# Designing a minibinder against gibberellin 3-beta-dioxygenase 2

The target is the Fe2OG dioxygenase domain of Arabidopsis thaliana gibberellin 3-beta-dioxygenase 2.

Target sequence: DFQGTQAVIQLNHYPKCPEPDRAMGLAAHTDSTLMTILYQNNTAGLQVFRDDVGWVTAPPVPGSLVVNVGDLLHILTNGIFPSVLHRARVNHVRSRFSMAYLWGP

Starting binder: LPKIELLKATRTVIYPGDPDNPDKWLYALNFQFRISPDITKEEIVKVVEEKTKDYFRNPKDHEEMIKILKEFLDLLFKFLNQ

Predicted structure:
Amino acid sequence: DFQGTQAVIQLNHYPKCPEPDRAMGLAAHTDSTLMTILYQNNTAGLQVFRDDVGWVTAPPVPGSLVVNVGDLLHILTNGIFPSVLHRARVNHVRSRFSMAYLWGP
Amino acid sequence: LPKIELLKATRTVIYPGDPDNPDKWLYALNFQFRISPDITKEEIVKVVEEKTKDYFRNPKDHEEMIKILKEFLDLLFKFLNQ
């Protein structure tokens, strides 16, 4: 039953950057949704945080989607499904695009 | 309500260049669209293309975004229909 929920398509464009270490990409955050479905082009830039490792690159896998649990699902399941902290980086080679489907109230 | 609505379109400075030449700064673009459950992929693409075109300085970047959007929607609709 999805009454009271809504869906948002999010599109991001990050231009290539001559000095990516100095760029202000997308800051670390979690999603406030129930669930986020993310697609990135063949350019790396997504990082996720793992508790015992730190920031880990989530390399693009052609033809795949990344499913992130949002803050609402984490809360509603009393912590059974952890919400994923993630961020976006830029690079000096090419533009990066990402697409997301944000689902939640 | 329409089946698709632009909620947000932003340009964010990610790499400021020469302070005297802001036209040469690099900007990230973010767009958010609300969609209804009965919308089709073709309807999404049409509106997104129309509403986002003027935000891109380079039309080839816009064309690439639309290509990637089509790839995403194909995968997304298969996933959601399971």

None of these binders has been made or tested, so all structures and binding effects are predictions.

## The paired strand and its surroundings

Binder Ala28, on the second strand, rests against target Tyr14. What does the replacement A28V do?

The design is predicted to bind better and becomes the template, the best design so far, on which further trials build. Valine keeps target Tyr14 and reaches Gly25, probably filling space that alanine leaves open.

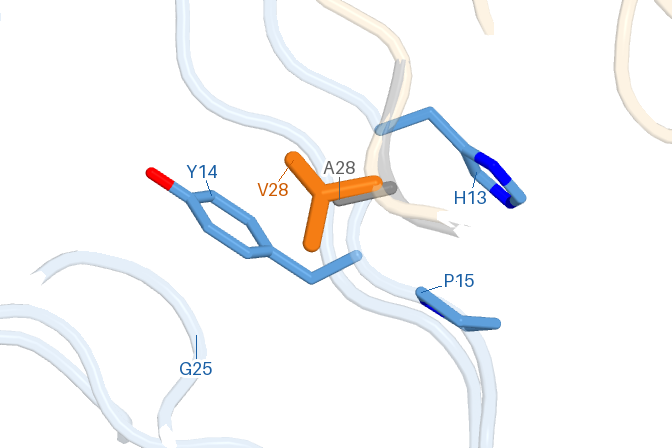
A28V near target Tyr14 and Gly25, with the old side chain gray, the new one orange and target residues blue. These views use one predicted model apiece and draw its polar contacts as dashes; the text counts only contacts that most of the models share.

Binder Val28 touches target Tyr14 and Gly25, Phe31 meets target Leu11, Arg34 grazes target Ala7 and Val8, and Phe72 spans target Tyr39, Leu65 and Met99 through Tyr101. How do V28T, F31T, R34I and F72A fare together?

They are expected to enhance affinity, and all enter the template. Thr28 retains valine's contacts, Thr31 keeps only its backbone hydrogen bond, Ile34 gains target Gln6, and Ala72 touches just target Tyr39 and Met99. Removing the rings may ease crowding, though no replacement can be credited alone.

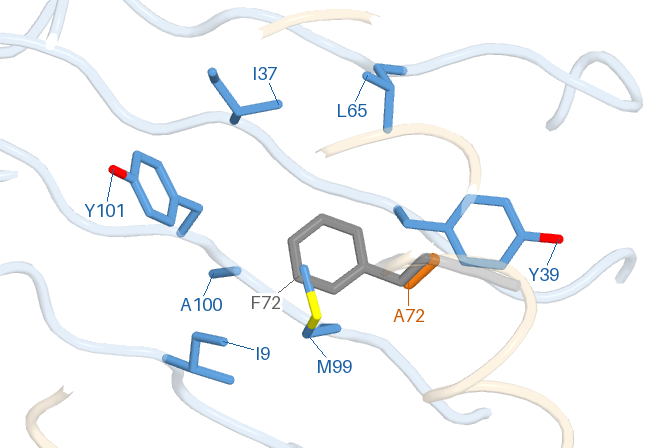
F72A beside target Tyr39, Leu65, Met99 and Tyr101.

Binder Ile14 touches target Pro15, Leu29 and Phe33 pair with the target backbone, and Leu73 contacts target Met99. What follows from I14Y, L29I, F33Y and L73K?

This combination is predicted to bind worse, so the template stays. Binder Tyr14 hydrogen-bonds to target Pro15's backbone and Tyr33 gains target Ile9 and Leu11, but Lys73 leaves target Met99. A charge beside that nonpolar patch may outweigh the gains.

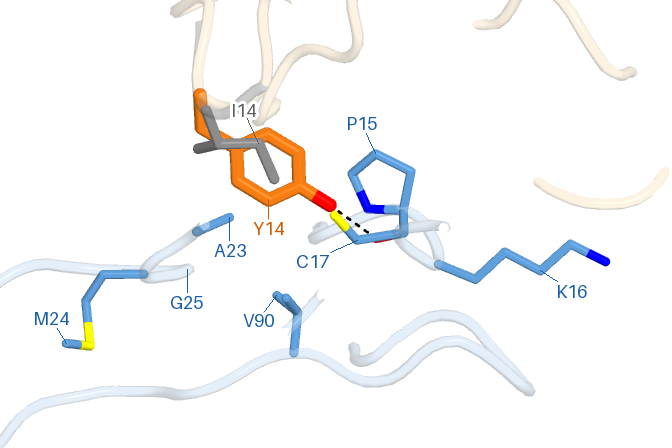
I14Y among target Pro15, Ala23, Gly25 and Val90.

Binder Tyr15 lies along target Cys17 through Glu19, hydrogen-bonding to the last. Leu29 pairs with target His13, and Ile68 meets target Tyr39, Asn41 and Phe97. How do Y15K, L29K and I68V compare?

The result is superior by the score and becomes the template. Lys15 largely withdraws, while Lys29 and Val68 preserve the earlier contacts. Binder Thr28 gains a hydrogen bond to target Gly25's backbone, and Phe56 reaches target Phe97, suggesting a small, favorable reseating.

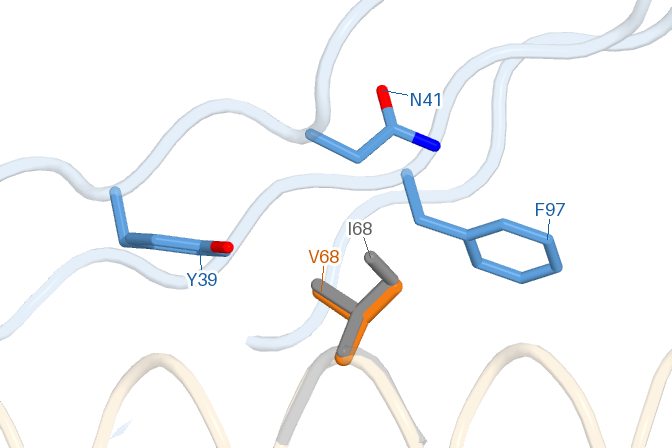
I68V beside target Tyr39, Asn41 and Phe97.

## The rim of the interface

Binder Lys15 brushes target Pro18 and Glu19, Ile35 contacts target Ala7 and Ile9, and Phe79 covers target Ile37 and Leu65. What happens with K15N, I35M and F79W?

Predicted binding is about the same, and the template stands. Met35 adds target Phe2, while Trp79 finds no new partners. Binder Leu80 loses target Tyr101 and Thr28 its hydrogen bond, so gains and losses may cancel.

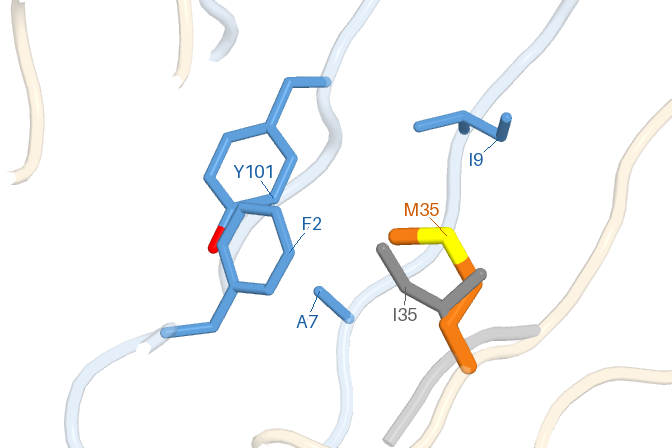
I35M near target Phe2, Ala7 and Ile9.

On the binder's second helix, Glu71 both leans against and hydrogen-bonds to target Tyr39. What is the effect of E71Y?

Expected affinity hardly moves, and the replacement is not kept. Tyr71 retains the contact without the hydrogen bond, suggesting that the bond is dispensable or the ring compensates.

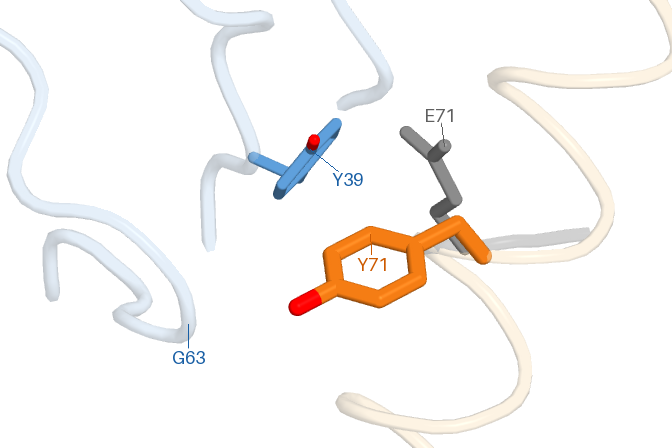
E71Y beside target Tyr39 and Gly63.

Binder Lys29 holds target His13 through a backbone hydrogen bond. What does reversing its charge with K29E do?

The variant is level by the score, leaving the template in place. Glu29 adds packing and another hydrogen bond to target His13, perhaps offset as binder Thr28 loses its bond and Phe56 leaves target Phe97.

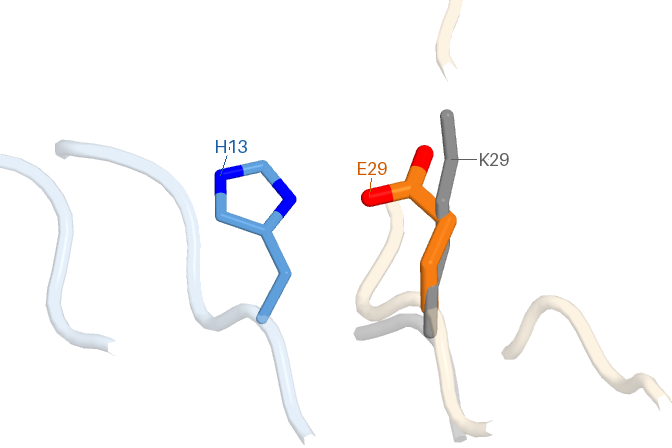
K29E next to target His13.

Binder Tyr27 skims target His13 and Pro15, Pro37 sits against target Gly4 and Thr5, and Ala72 faces target Tyr39 and Met99. How do Y27W, P37H and A72M fare?

The design is predicted to bind far worse and is dropped. Trp27 hydrogen-bonds to the backbone of target Pro15, Lys16 and Met24, and Met72 reaches target Ile9. However, His37 disengages, and binder Leu69 and Leu73 lose target Met99. Added bulk may displace the helix, but the trial isolates no cause.

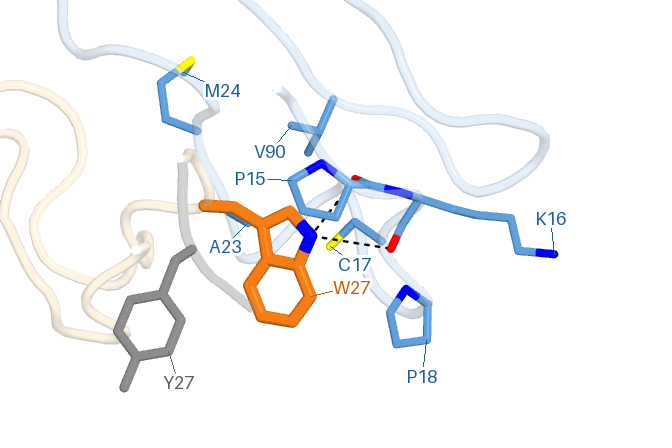
Y27W near target Pro15, Lys16 and Met24, with the old binder laid onto the new pose.

## Around target His13, Phe97 and Tyr39

Binder Leu26 touches target Pro15 and Cys17, Phe33 pairs with target Ile9, Phe56 bridges target His13 and Phe97, and Glu64 also meets that Phe97. What comes of L26F, F33Y, F56V and E64D?

Little change in affinity is expected, and none is adopted. Phe26 shifts to target Cys17 and Pro18, Tyr33 adds packing against target Ile9, and Asp64 keeps its partner. Val56 loses contact, which the strand's new packing may balance.

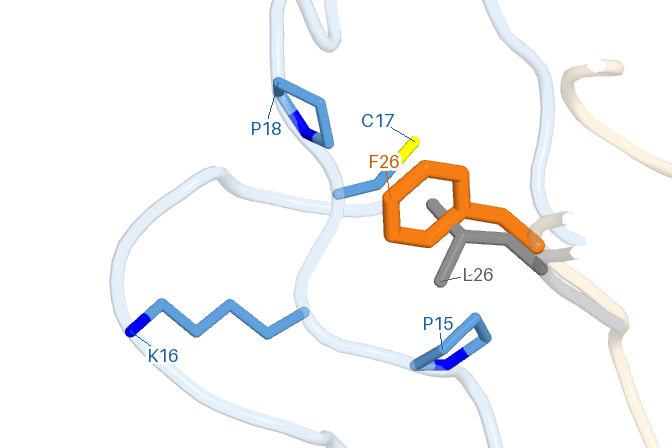
L26F beside target Pro15, Cys17 and Pro18.

What if F56N alone replaces the binder ring lying against target His13 and Phe97?

It is predicted to bind about equally well, so the template remains. Asn56 only grazes target His13, while binder Asp61 moves against target Phe97. The ring appears dispensable.

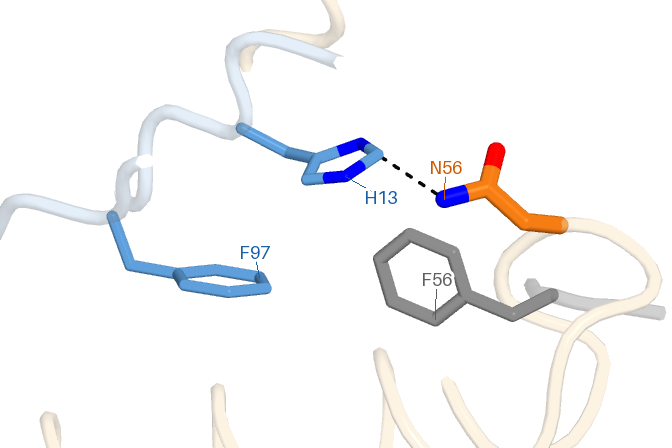
F56N near target His13 and Phe97.

Binder Lys29, Asn30 and Gln32 hydrogen-bond to target His13, Asn12 and Gln10 respectively, and Glu64 touches target Phe97. How do K29E, N30Q, Q32R and E64D compare?

The score is similar, and the template is retained. All those contacts survive, and Glu29 again adds a bond to target His13. These sites seem to accept polar side chains of differing length.

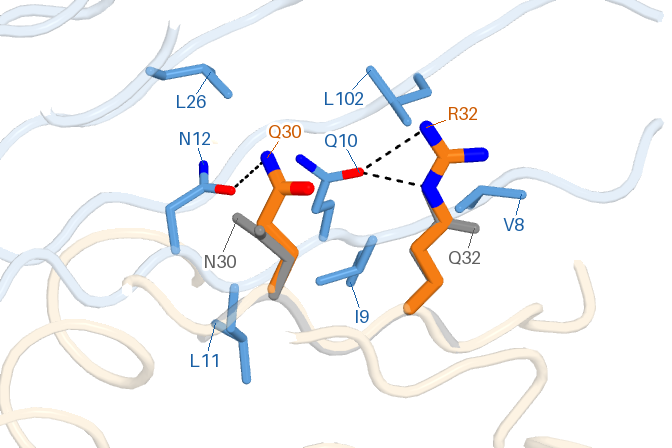
Q32R and N30Q opposite target Val8, Gln10 and Asn12.

Binder Glu71 hydrogen-bonds to target Tyr39. What does shortening it with E71D do?

Predicted affinity is essentially unchanged, and Glu71 stays. Aspartate touches target Tyr39 without bonding to it. Together with E71Y, this suggests that the bond contributes little, perhaps because water competes for it.

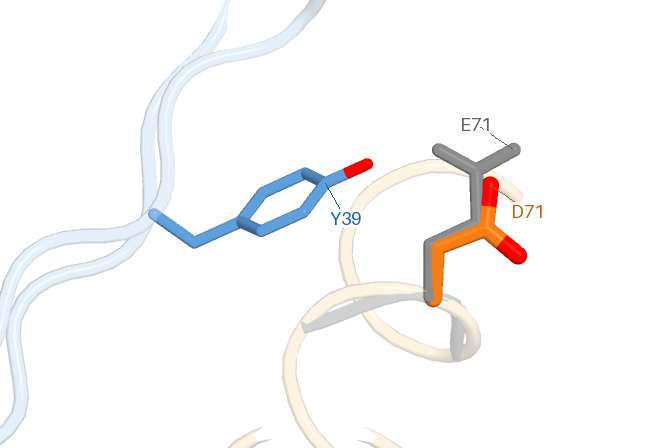
E71D beside target Tyr39.

Binder Gln32 contacts target Val8 and Gln10, Phe56 meets target His13 and Phe97, and Leu75 nestles against target Tyr39, Gly63 and Leu65. What follows from Q32D, F56N and L75I?

The design is predicted to bind much like the template and is not kept. Asn56 disengages, while Asp32 and Ile75 preserve their predecessors' contacts. Isoleucine plausibly supplies the same nonpolar cover as leucine.

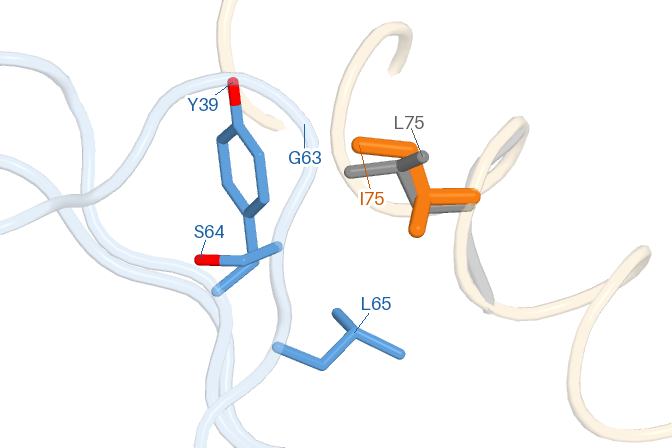
L75I among target Tyr39, Gly63 and Leu65.

Binder Glu64 lies against target Phe97. How does E64Y fare?

It roughly ties by the score, so the template holds. Tyr64 keeps target Phe97 and hydrogen-bonds to target Asn41, a bond that may only repay the cost of displacing water.

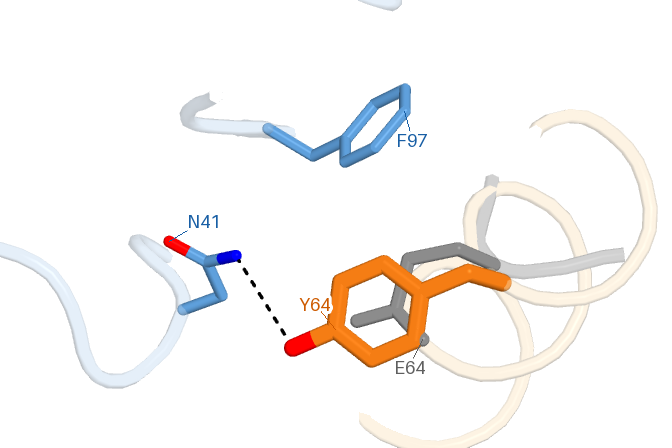
E64Y near target Asn41 and Phe97.

Binder Leu7 brushes target Val8, Lys29 pairs with target His13, and Glu71 bonds to target Tyr39. What do L7V, K29Y and E71V do?

They are expected to reduce affinity and are discarded. Val7 loses contact, Tyr29 keeps the backbone pairing, and hydrogen bonds from binder positions 28 and 71 disappear. Each bond has been lost before without penalty, so the contacts do not readily explain this result.

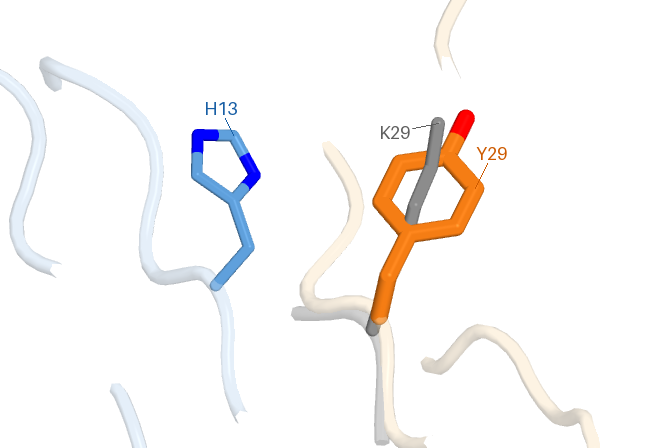
K29Y next to target His13.

## The helix against the target sheet

Binder Ile14 touches target Pro15, Thr31 pairs with target Leu11, Phe56 meets target His13 and Phe97, and Ala72 contacts target Tyr39 and Met99. What happens with I14V, T31F, F56Y and A72F?

The design is inferior by the score and is set aside. Val14 adds target Val90, Tyr56 bonds to target His13, and both restored phenylalanines regain their packing. Yet binder Leu73 again loses target Met99. As in the second trial, the rings may crowd the interface.

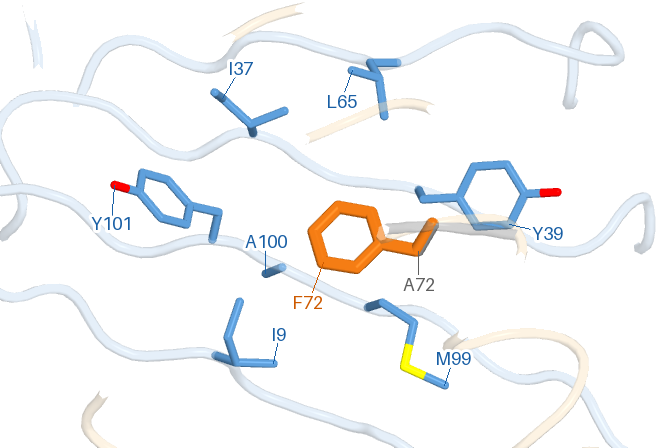
A72F among target Ile9, Tyr39, Leu65, Met99 and Tyr101.

Binder Lys15 skims target Pro18 and Glu19, Ala72 meets target Tyr39 and Met99, and Leu75 covers target Tyr39, Gly63 and Leu65. How do K15P, A72V and L75E compare?

A large reduction in affinity is expected, and the template stays. Val72 keeps alanine's partners, but Glu75 loses all of leucine's. A carboxylate probably suits this nonpolar patch poorly, although proline may also distort the first strand and valine may strain the helix.

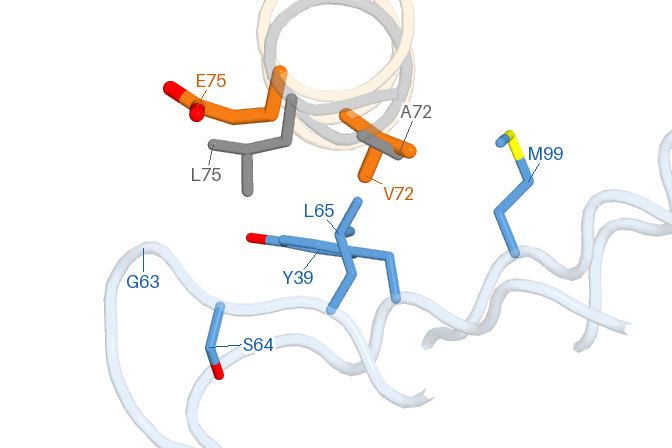
A72V and L75E near target Tyr39, Leu65 and Met99.

Binder Asp61 lightly contacts target Phe97. What does removing its charge with D61N do?

Binding is predicted to stay about level, and the replacement is not taken. Asn61 only grazes target Ser95 and Phe97, so the position is probably too peripheral to matter much.

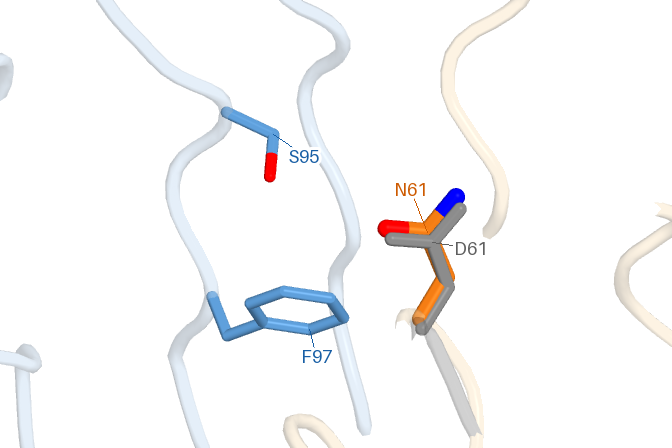
D61N near target Ser95 and Phe97.

## The whole interface

The best design comes from the fourth trial. It carries Y15K, A28T, L29K, F31T, R34I, I68V and F72A, and is predicted to bind far better than the start.

Final binder: LPKIELLKATRTVIKPGDPDNPDKWLYTKNTQFIISPDITKEEIVKVVEEKTKDYFRNPKDHEEMIKVLKEALDLLFKFLNQ

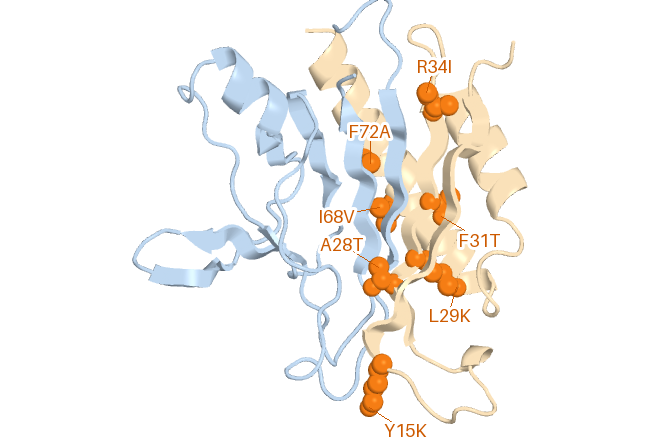
The final complex, with the target pale blue, the binder pale orange and side chains that differ from the start as orange spheres.

The predictions favor a binder strand whose positions 29, 31, 33 and 35 pair with the backbone of target His13, Leu11, Ile9 and Ala7. Polar residues at 30 and 32 suit target Asn12 and Gln10. Binder position 28 favors a small branched side chain, and A28V is the only improvement shown in isolation.

Along the binder helix, they favor nonpolar residues at 65, 68, 69, 73, 75, 76, 79 and 80, covering the face around target Leu11, Tyr39, Leu65 and Met99, with alanine at 72 and threonine at strand position 31. Binder positions 56, 61, 64 and 71 tolerate the single replacements tried.

The predictions disfavor bulk at binder position 72 and charge at 73 or 75, although that evidence comes from combined replacements. Preserving the helix's fit appears to matter more than adding hydrogen bonds at the rim.